User: The target is ferrous ion uptake protein A from the Terrabacteria group, or possibly one domain of it.

Target sequence: MTLDQTKPGQTFLIRSIDDPAARLAAIRFGIAEGSRASCQTVLPGGPVVVRKGKQEMALGRSLAHRITVELVEG

Starting minibinder, 90 residues: SFFRQLKLKFGIGGKVAAVVNLRGMEMEEKEDYTEFRKIDENGNLIIATIMKDSNIPDHYIVNAEFYYPNGDIKLYSMDVSEEELKKLAQ

Modelled complex:
């Protein structure tokens, strides 16, 4: 599934980021393949808000759609 | 460069959540993206980046990163068309 398909409260692992633009954003954000994060907020037509520790990330839906995730138990 | 004229606006829930005025920031052209940096009067490090979207012609991916002295980090990212980006010019 992709990051834009996650729901608030879900925790996930980053499985793959194949798009160059998405990968650059993820690197600067400290999110890499194998990283664990949680979905904080998703608004219809708005960004996906993700949290990892002290980091809060509002990712536009186009970018979020290019990030493959796997849901995990928190 | 054209990007220096932009006032970036990142929205959450129909509201503007962050604004980054690129005019006056330190600019660096990198191989695949343009980077803007500054430290504001409160000691926050602000980094903005603009790169072409390799999947959507005439689109850009725009990021803004806010590093606060207390260790908090906020990142905003959006994919915008060139037309929408031009509307952000000052």
């Amino acid at each position: 599934m992709t990051l834009d398909q996650t729901k608030p409260g879900q925790t996930f692992l980053i499985r793959s980021i194949d798009d160059p633009a998405a990968r650059l954003a993820a690197i600067r954000f400290g999110i890499a393949e194998g990283s664990r994060a949680s979905c904080q907020t998703v608004l219809p037509g708005g960004p996906v808000v993700v949290r990892k520790g002290k980091q809060e990330m509002a990712l536009g839906r186009s970018l979020a759609h290019r990030i493959t995730v796997e849901l995990v138990e928190g | 460069s054209f990007f220096r004229q932009l006032k970036l606006k990142f929205g959450i829930g129909g509201k503007v959540a962050a604004v980054v005025n690129l005019r006056g920031m330190e600019m660096e052209e990198k191989e695949d993206y343009t980077e803007f940096r500054k430290i504001d009067e409160n000691g926050n490090l602000i980094i903005a980046t603009i790169m072409k979207d390799s999947n959507i012609p005439d689109h850009y991916i725009v990021n803004a990163e806010f590093y606060y002295p207390n260790g908090d980090i906020k990142l905003y990212s959006m994919d915008v068309s060139e037309e929408e980006l031009k509307k952000l010019a000052q």

What is the site like?

Reply: A target strand running through Glu56 and Ala58 pairs with binder strand 7. Beside it, target helices present Ala21, Ala25, Arg28, Phe29 and Arg66. All structures and outcomes here come from computation, not experiment.

User: Binder loop residue Ile56 grazes target Ser62 and Arg66. Is the I56K design predicted to be a stronger binder than the start, or a weaker one?

Reply: Neither, so the start remains the baseline, the best design so far. Lysine stays just as peripheral, which may explain the tie, although binder Asp79 gains a hydrogen bond to target Ser62.

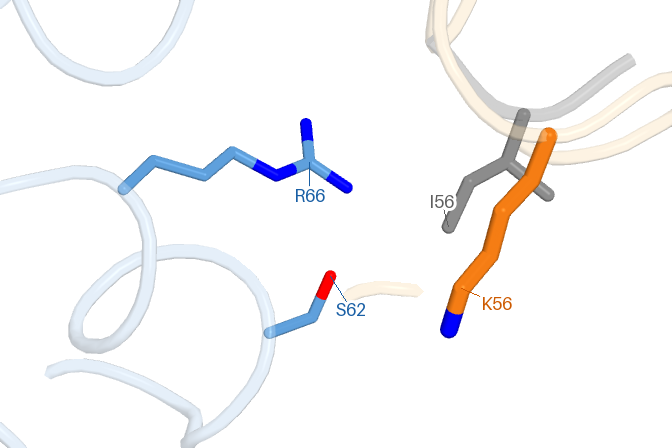
I56K, with the old side chain gray, the new one orange, and target Ser62 and Arg66 blue. Throughout, dashed lines are the polar contacts of just the one model drawn; only those that persist from model to model count as bonds in the text.

User: Binder Gly11 skims target Pro47, while binder Ile73 rests on target Gln55 and pairs with the Lys54 and Glu56 backbone. How does G11K with I73Y compare in predicted affinity?

Reply: It closely matches the baseline, which stays. The new lysine remains marginal. The tyrosine reaches target Phe29 and the Arg28 backbone but loses the Lys54 bond, so gains and losses may cancel.

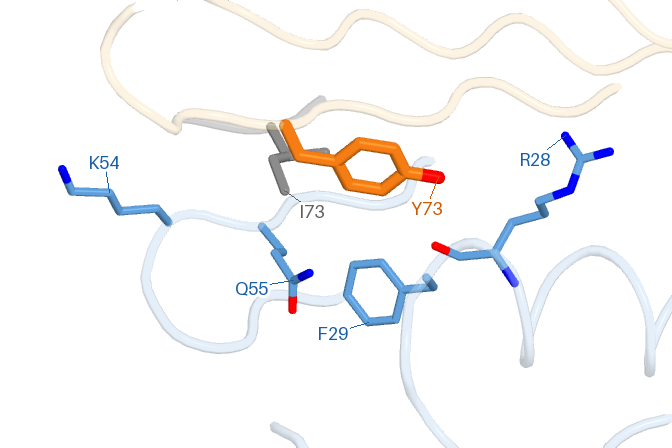
I73Y with target Arg28, Phe29, Lys54 and Gln55.

User: Binder Glu65, on strand 6, forms a salt bridge with target Arg28. Is E65K likely to strengthen binding?

Reply: No, it is predicted to be neutral and is not kept. Lysine hydrogen-bonds to that arginine's backbone, and binder Tyr33 now leans on the arginine, perhaps offsetting the lost charge pair.

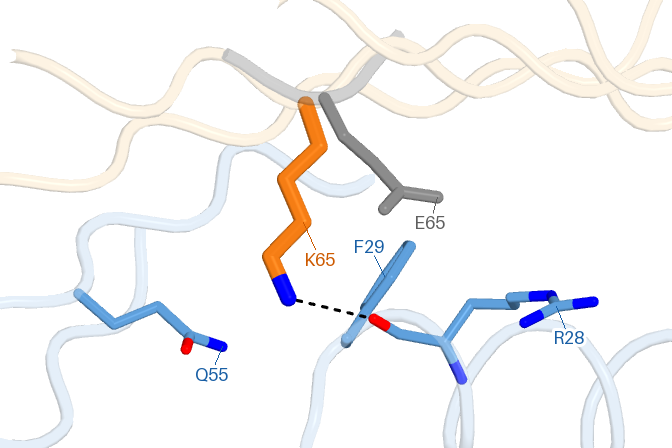
E65K with target Arg28, Phe29 and Gln55.

User: On binder strand 7, Asp72 and Lys74 lightly brush target Lys54 and Glu56, respectively. Does D72S with K74A enhance binding?

Reply: No, it reduces predicted binding, and both edits are dropped. The binder cannot be placed reliably. Lost charge complementarity is a possible cause, but neither edit can be singled out.

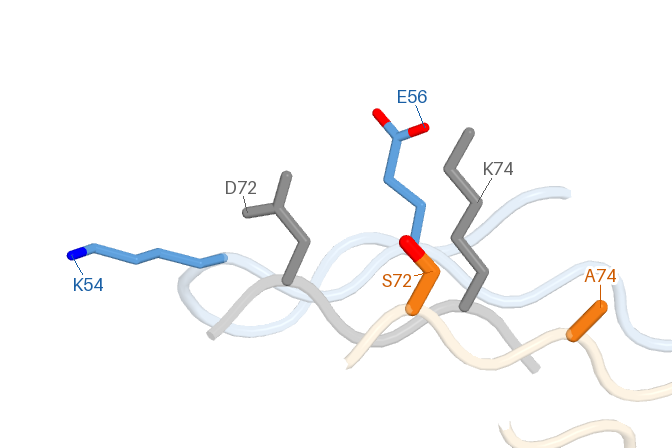
K74A and D72S with target Lys54 and Glu56.

User: Binder Asn63, on strand 6, scarcely reaches target Ala25. Does N63Q compromise binding?

Reply: No, it is a large predicted improvement and becomes the baseline. Glutamine settles against target Ala25, probably because its extra methylene spans a gap. Elsewhere, binder Ile12 meets target Pro47, while binder Asp79 loses its packing with target Ser62.

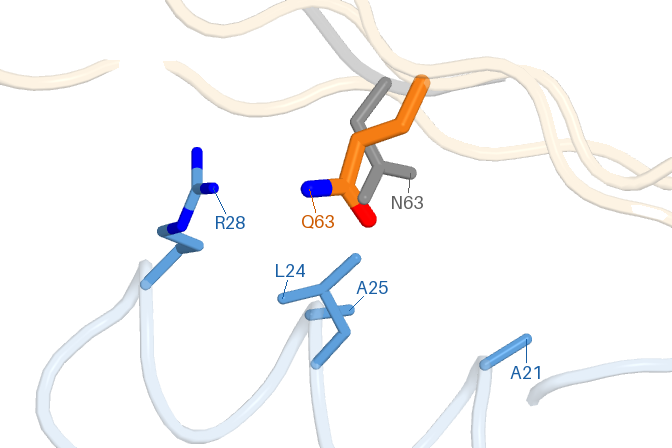
N63Q with target Ala21, Leu24, Ala25 and Arg28.

User: Binder Tyr67, on the same strand, just brushes target Arg28. Verdict on Y67Q?

Reply: Detrimental in the prediction, so tyrosine stays. Glutamine finds no lasting contact, and target Arg28 loses its bridge to binder Glu65 while lying near binder Arg37, a like charge. The ring may help position the target's arginine.

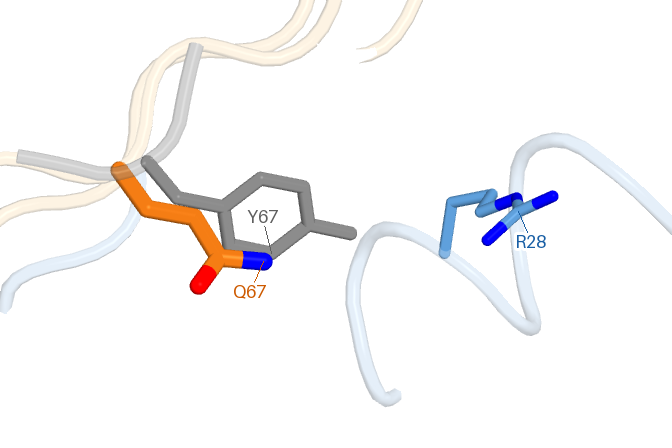
Y67Q with target Arg28.

User: Binder Leu75, on strand 7, lies against target Phe29 and Met57 and pairs with the Glu56 and Ala58 backbone. Is the L75F design stronger or weaker than the baseline?

Reply: Far weaker, as modelled, so leucine stays. Phenylalanine keeps the same contacts, so they do not explain the drop. Its rigid ring may fit the space poorly.

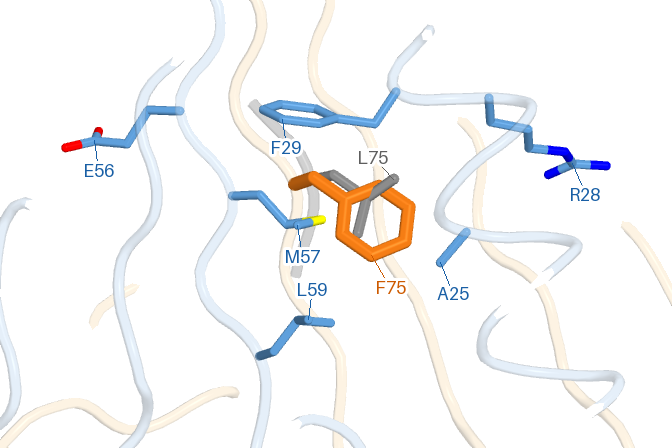
L75F with target Phe29, Glu56, Met57 and their neighbours.

User: Binder Ile12, on strand 1, rests on target Pro47 and Ala58. How does I12W compare with the baseline?

Reply: Its predicted affinity is about the same, and it is not adopted. Tryptophan touches the same partners, suggesting that extra bulk adds little here.

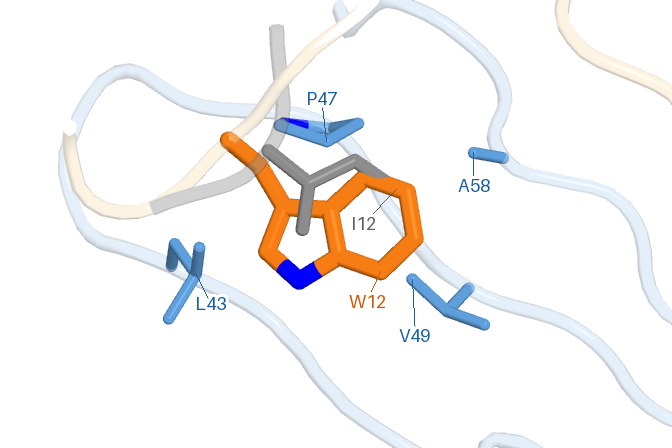
I12W with target Leu43, Pro47, Val49 and Ala58.

User: Binder Tyr76, on strand 7, covers target Ala58. Is Y76M likely to strengthen binding?

Reply: No, it is expected to weaken it, so tyrosine stays. Methionine hardly reaches that alanine, which a broad ring probably covers better than a flexible chain.

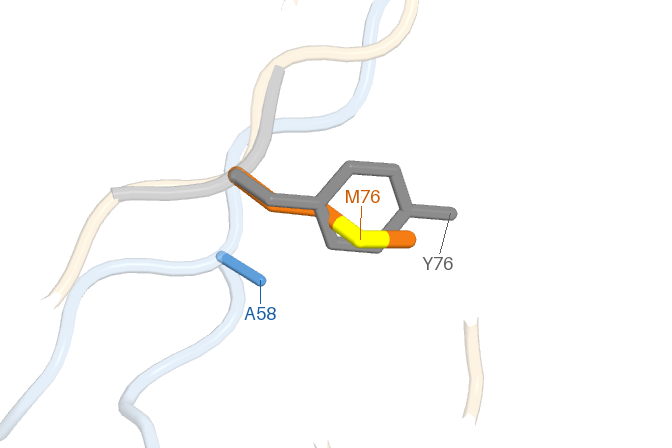
Y76M with target Ala58.

User: Binder Lys74 has only slight contact with target Glu56. Does K74M enhance binding?

Reply: No, predicted binding falls sharply, and the edit is discarded. No dependable binding arrangement emerges. Methionine is similarly long but uncharged, so this and the earlier design containing K74A suggest that the positive charge matters.

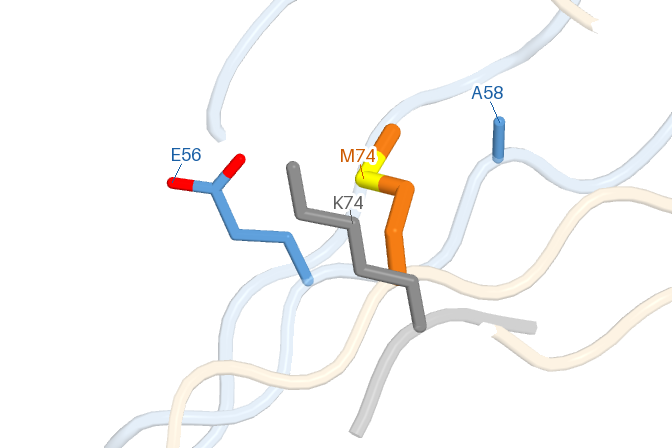
K74M with target Glu56 and Ala58.

User: Binder Gly11 skims target Pro47, and binder Ile12 contacts both that proline and target Ala58. Does G11M with I12V compromise binding?

Reply: No, it is a predicted improvement, and both edits join the baseline. Methionine only grazes the proline, while valine holds the proline and releases the alanine. Binder Gln63 gains target Phe29, binder Met51 shifts from target Ala21 to Ala25, and binder Asn55 trades its hydrogen bond with target Asp19 for packing. This resettling may be the benefit, though neither edit alone can be credited.

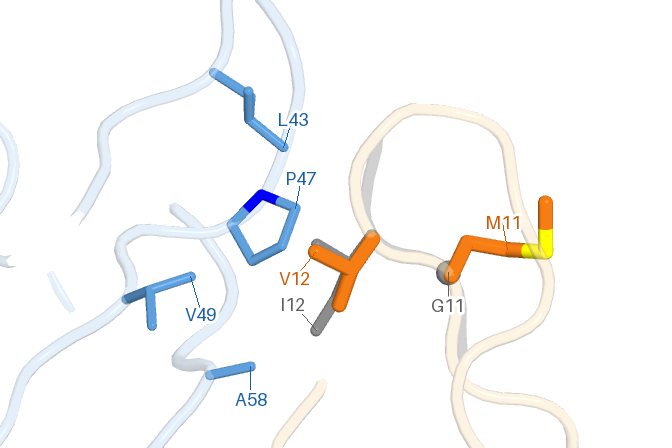
I12V and G11M with target Leu43, Pro47, Val49 and Ala58.

User: Binder loop residue Asn55 sits against target Asp19 and Arg66. Verdict on N55L?

Reply: Beneficial in the prediction, and carried forward. Leucine keeps only the arginine contact, while binder Ser54 now touches target Pro20 and hydrogen-bonds to target Asp19 and the Ala21 backbone. The gain plausibly comes from a better-seated loop.

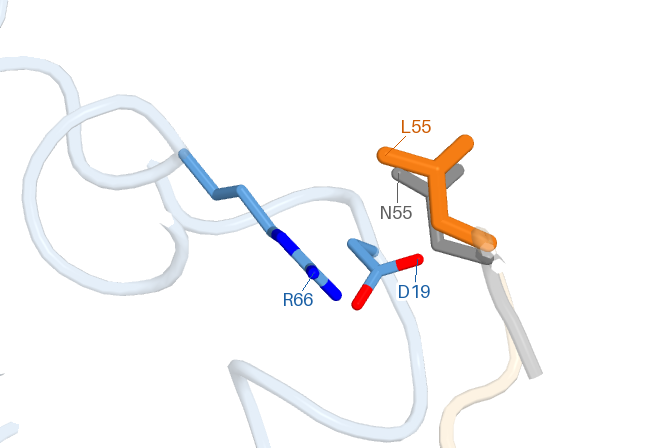
N55L with target Asp19 and Arg66.

User: Binder Glu65 bridges to target Arg28 and touches Phe29, while binder Tyr76 covers target Ala58. Does E65D with Y76G make a stronger binder or a weaker one?

Reply: A far weaker one, as computed, so the baseline stands. The binder sits differently, with the aspartate holding no stable contact and the glycine merely skimming target Glu56. Both the shorter acid and the missing ring could contribute.

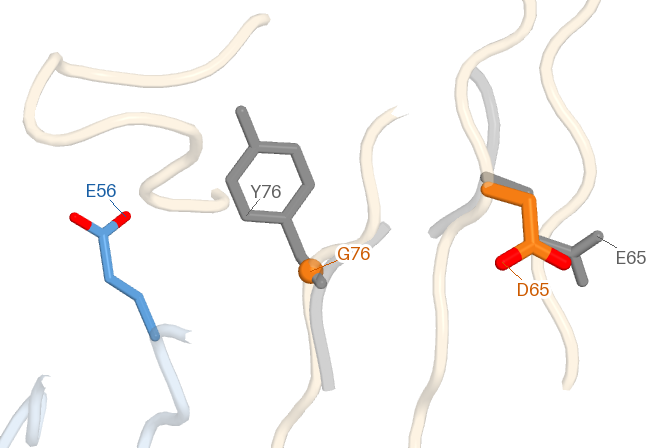
E65D and Y76G with target Glu56, the old binder laid onto the new pose.

User: Binder Gln63 contacts target Ala25 and Phe29 and hydrogen-bonds to that alanine's backbone. How does Q63M compare with the baseline?

Reply: It falls far short in predicted affinity and is dropped. Methionine touches target Leu24 and Ala25, losing Phe29 and the hydrogen bond. Binder Met51 also loses target Leu24 and Ala25, so the new side chain may displace its neighbour.

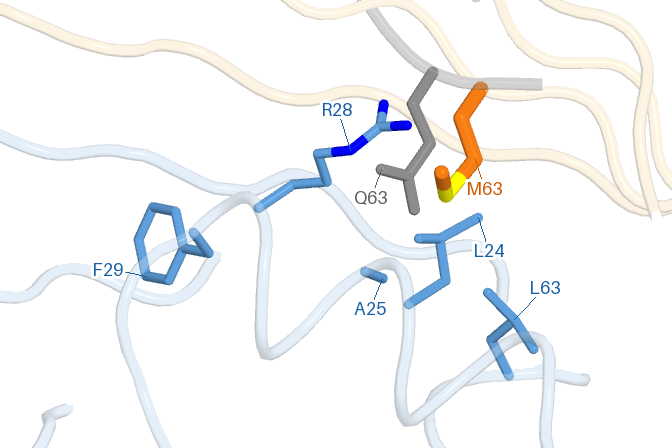
Q63M with target Leu24, Ala25, Arg28, Phe29 and Leu63.

User: Binder Asp72 only brushes target Lys54. Is D72N likely to strengthen binding?

Reply: No, the prediction is neutral, and the baseline is unchanged. Asparagine is equally peripheral, although binder Asn70 loses its backbone bond to target Lys54. The negative charge seems dispensable.

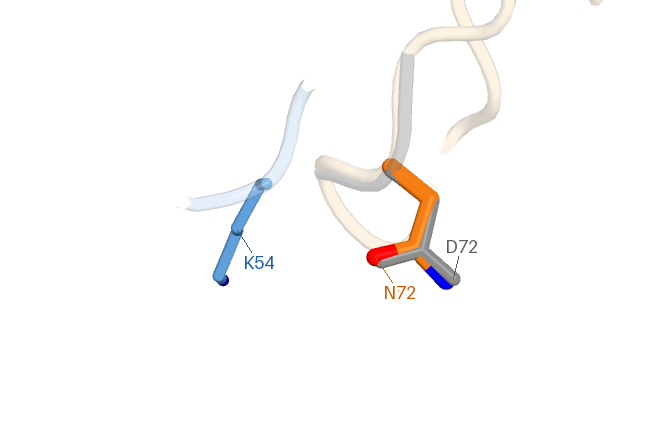
D72N with target Lys54.

User: Binder Leu55 leans on target Arg66, and binder Leu75 on target Phe29 and Met57. Does L55K with L75H enhance binding?

Reply: No, it greatly reduces predicted binding, and neither edit is kept. Those contacts persist and lysine adds target Asp19, but binder Gln63 loses its hydrogen bond to target Ala25. Lysine beside an arginine and polar histidine in a hydrophobic patch could each be costly.

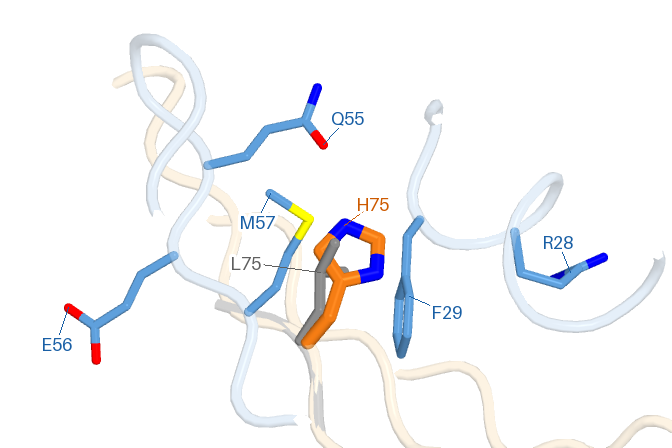
L75H with target Phe29, Met57 and their neighbours.

User: Binder Asn21, on strand 2, has no consistent target contact, while binder Gln63 bonds to the target's Ala25 backbone and touches Phe29. Does N21D with Q63L compromise binding?

Reply: No, it is a predicted improvement, and both edits are kept. The aspartate stays out of contact, and leucine fits against target Ala25 and Phe29 without the hydrogen bond. Binder Leu75 adds target Gln55, and binder Ser77 adds a bond to the target's Gly60 backbone. Leucine's hydrophobic fit is a plausible cause, though the edits are not tested separately.

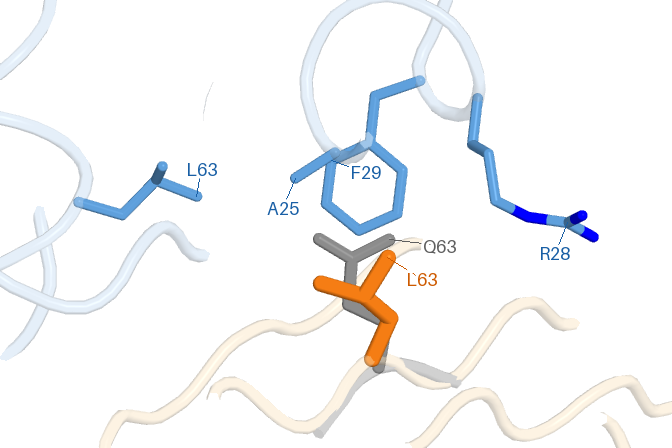
Q63L with target Ala25, Arg28, Phe29 and Leu63.

User: Which design is best overall?

Reply: The one carrying G11M, I12V, N21D, N55L and N63L relative to the start. It is predicted to bind far better, with a confidently modelled interface.

Final sequence: SFFRQLKLKFMVGGKVAAVVDLRGMEMEEKEDYTEFRKIDENGNLIIATIMKDSLIPDHYIVLAEFYYPNGDIKLYSMDVSEEELKKLAQ

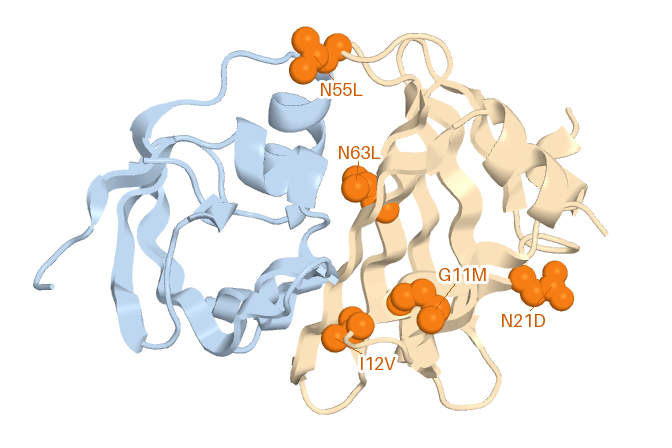
The final complex, with the target pale blue, the binder pale orange, and side chains that differ from the start as orange spheres.

User: What does this target want from a binder?

Reply: The predictions favor a binder strand, through Ile73, Leu75 and Ser77, paired with the target backbone from Lys54 to Gly60. Along that binder strand, they favor Lys74, which forms a salt bridge with target Glu56 in the final design, leucine at 75 against target Phe29 and Met57, and tyrosine's ring at 76 over target Ala58.

Against target Ala25 and Phe29, they favor leucine or glutamine at binder position 63, so shape seems to matter more than hydrophobicity alone. Binder Leu55 suits target Arg66, which also pairs with binder Asp53 and Asp79. Binder Glu35 and Glu65 pair with target Arg28, although E65K is tolerated.

On the binder, the predictions argue against methionine at 63, 74 or 76, rings at 75, and glutamine in place of Tyr67. Extra bulk at 12 and charge changes at 56 or 72 bring no predicted gain.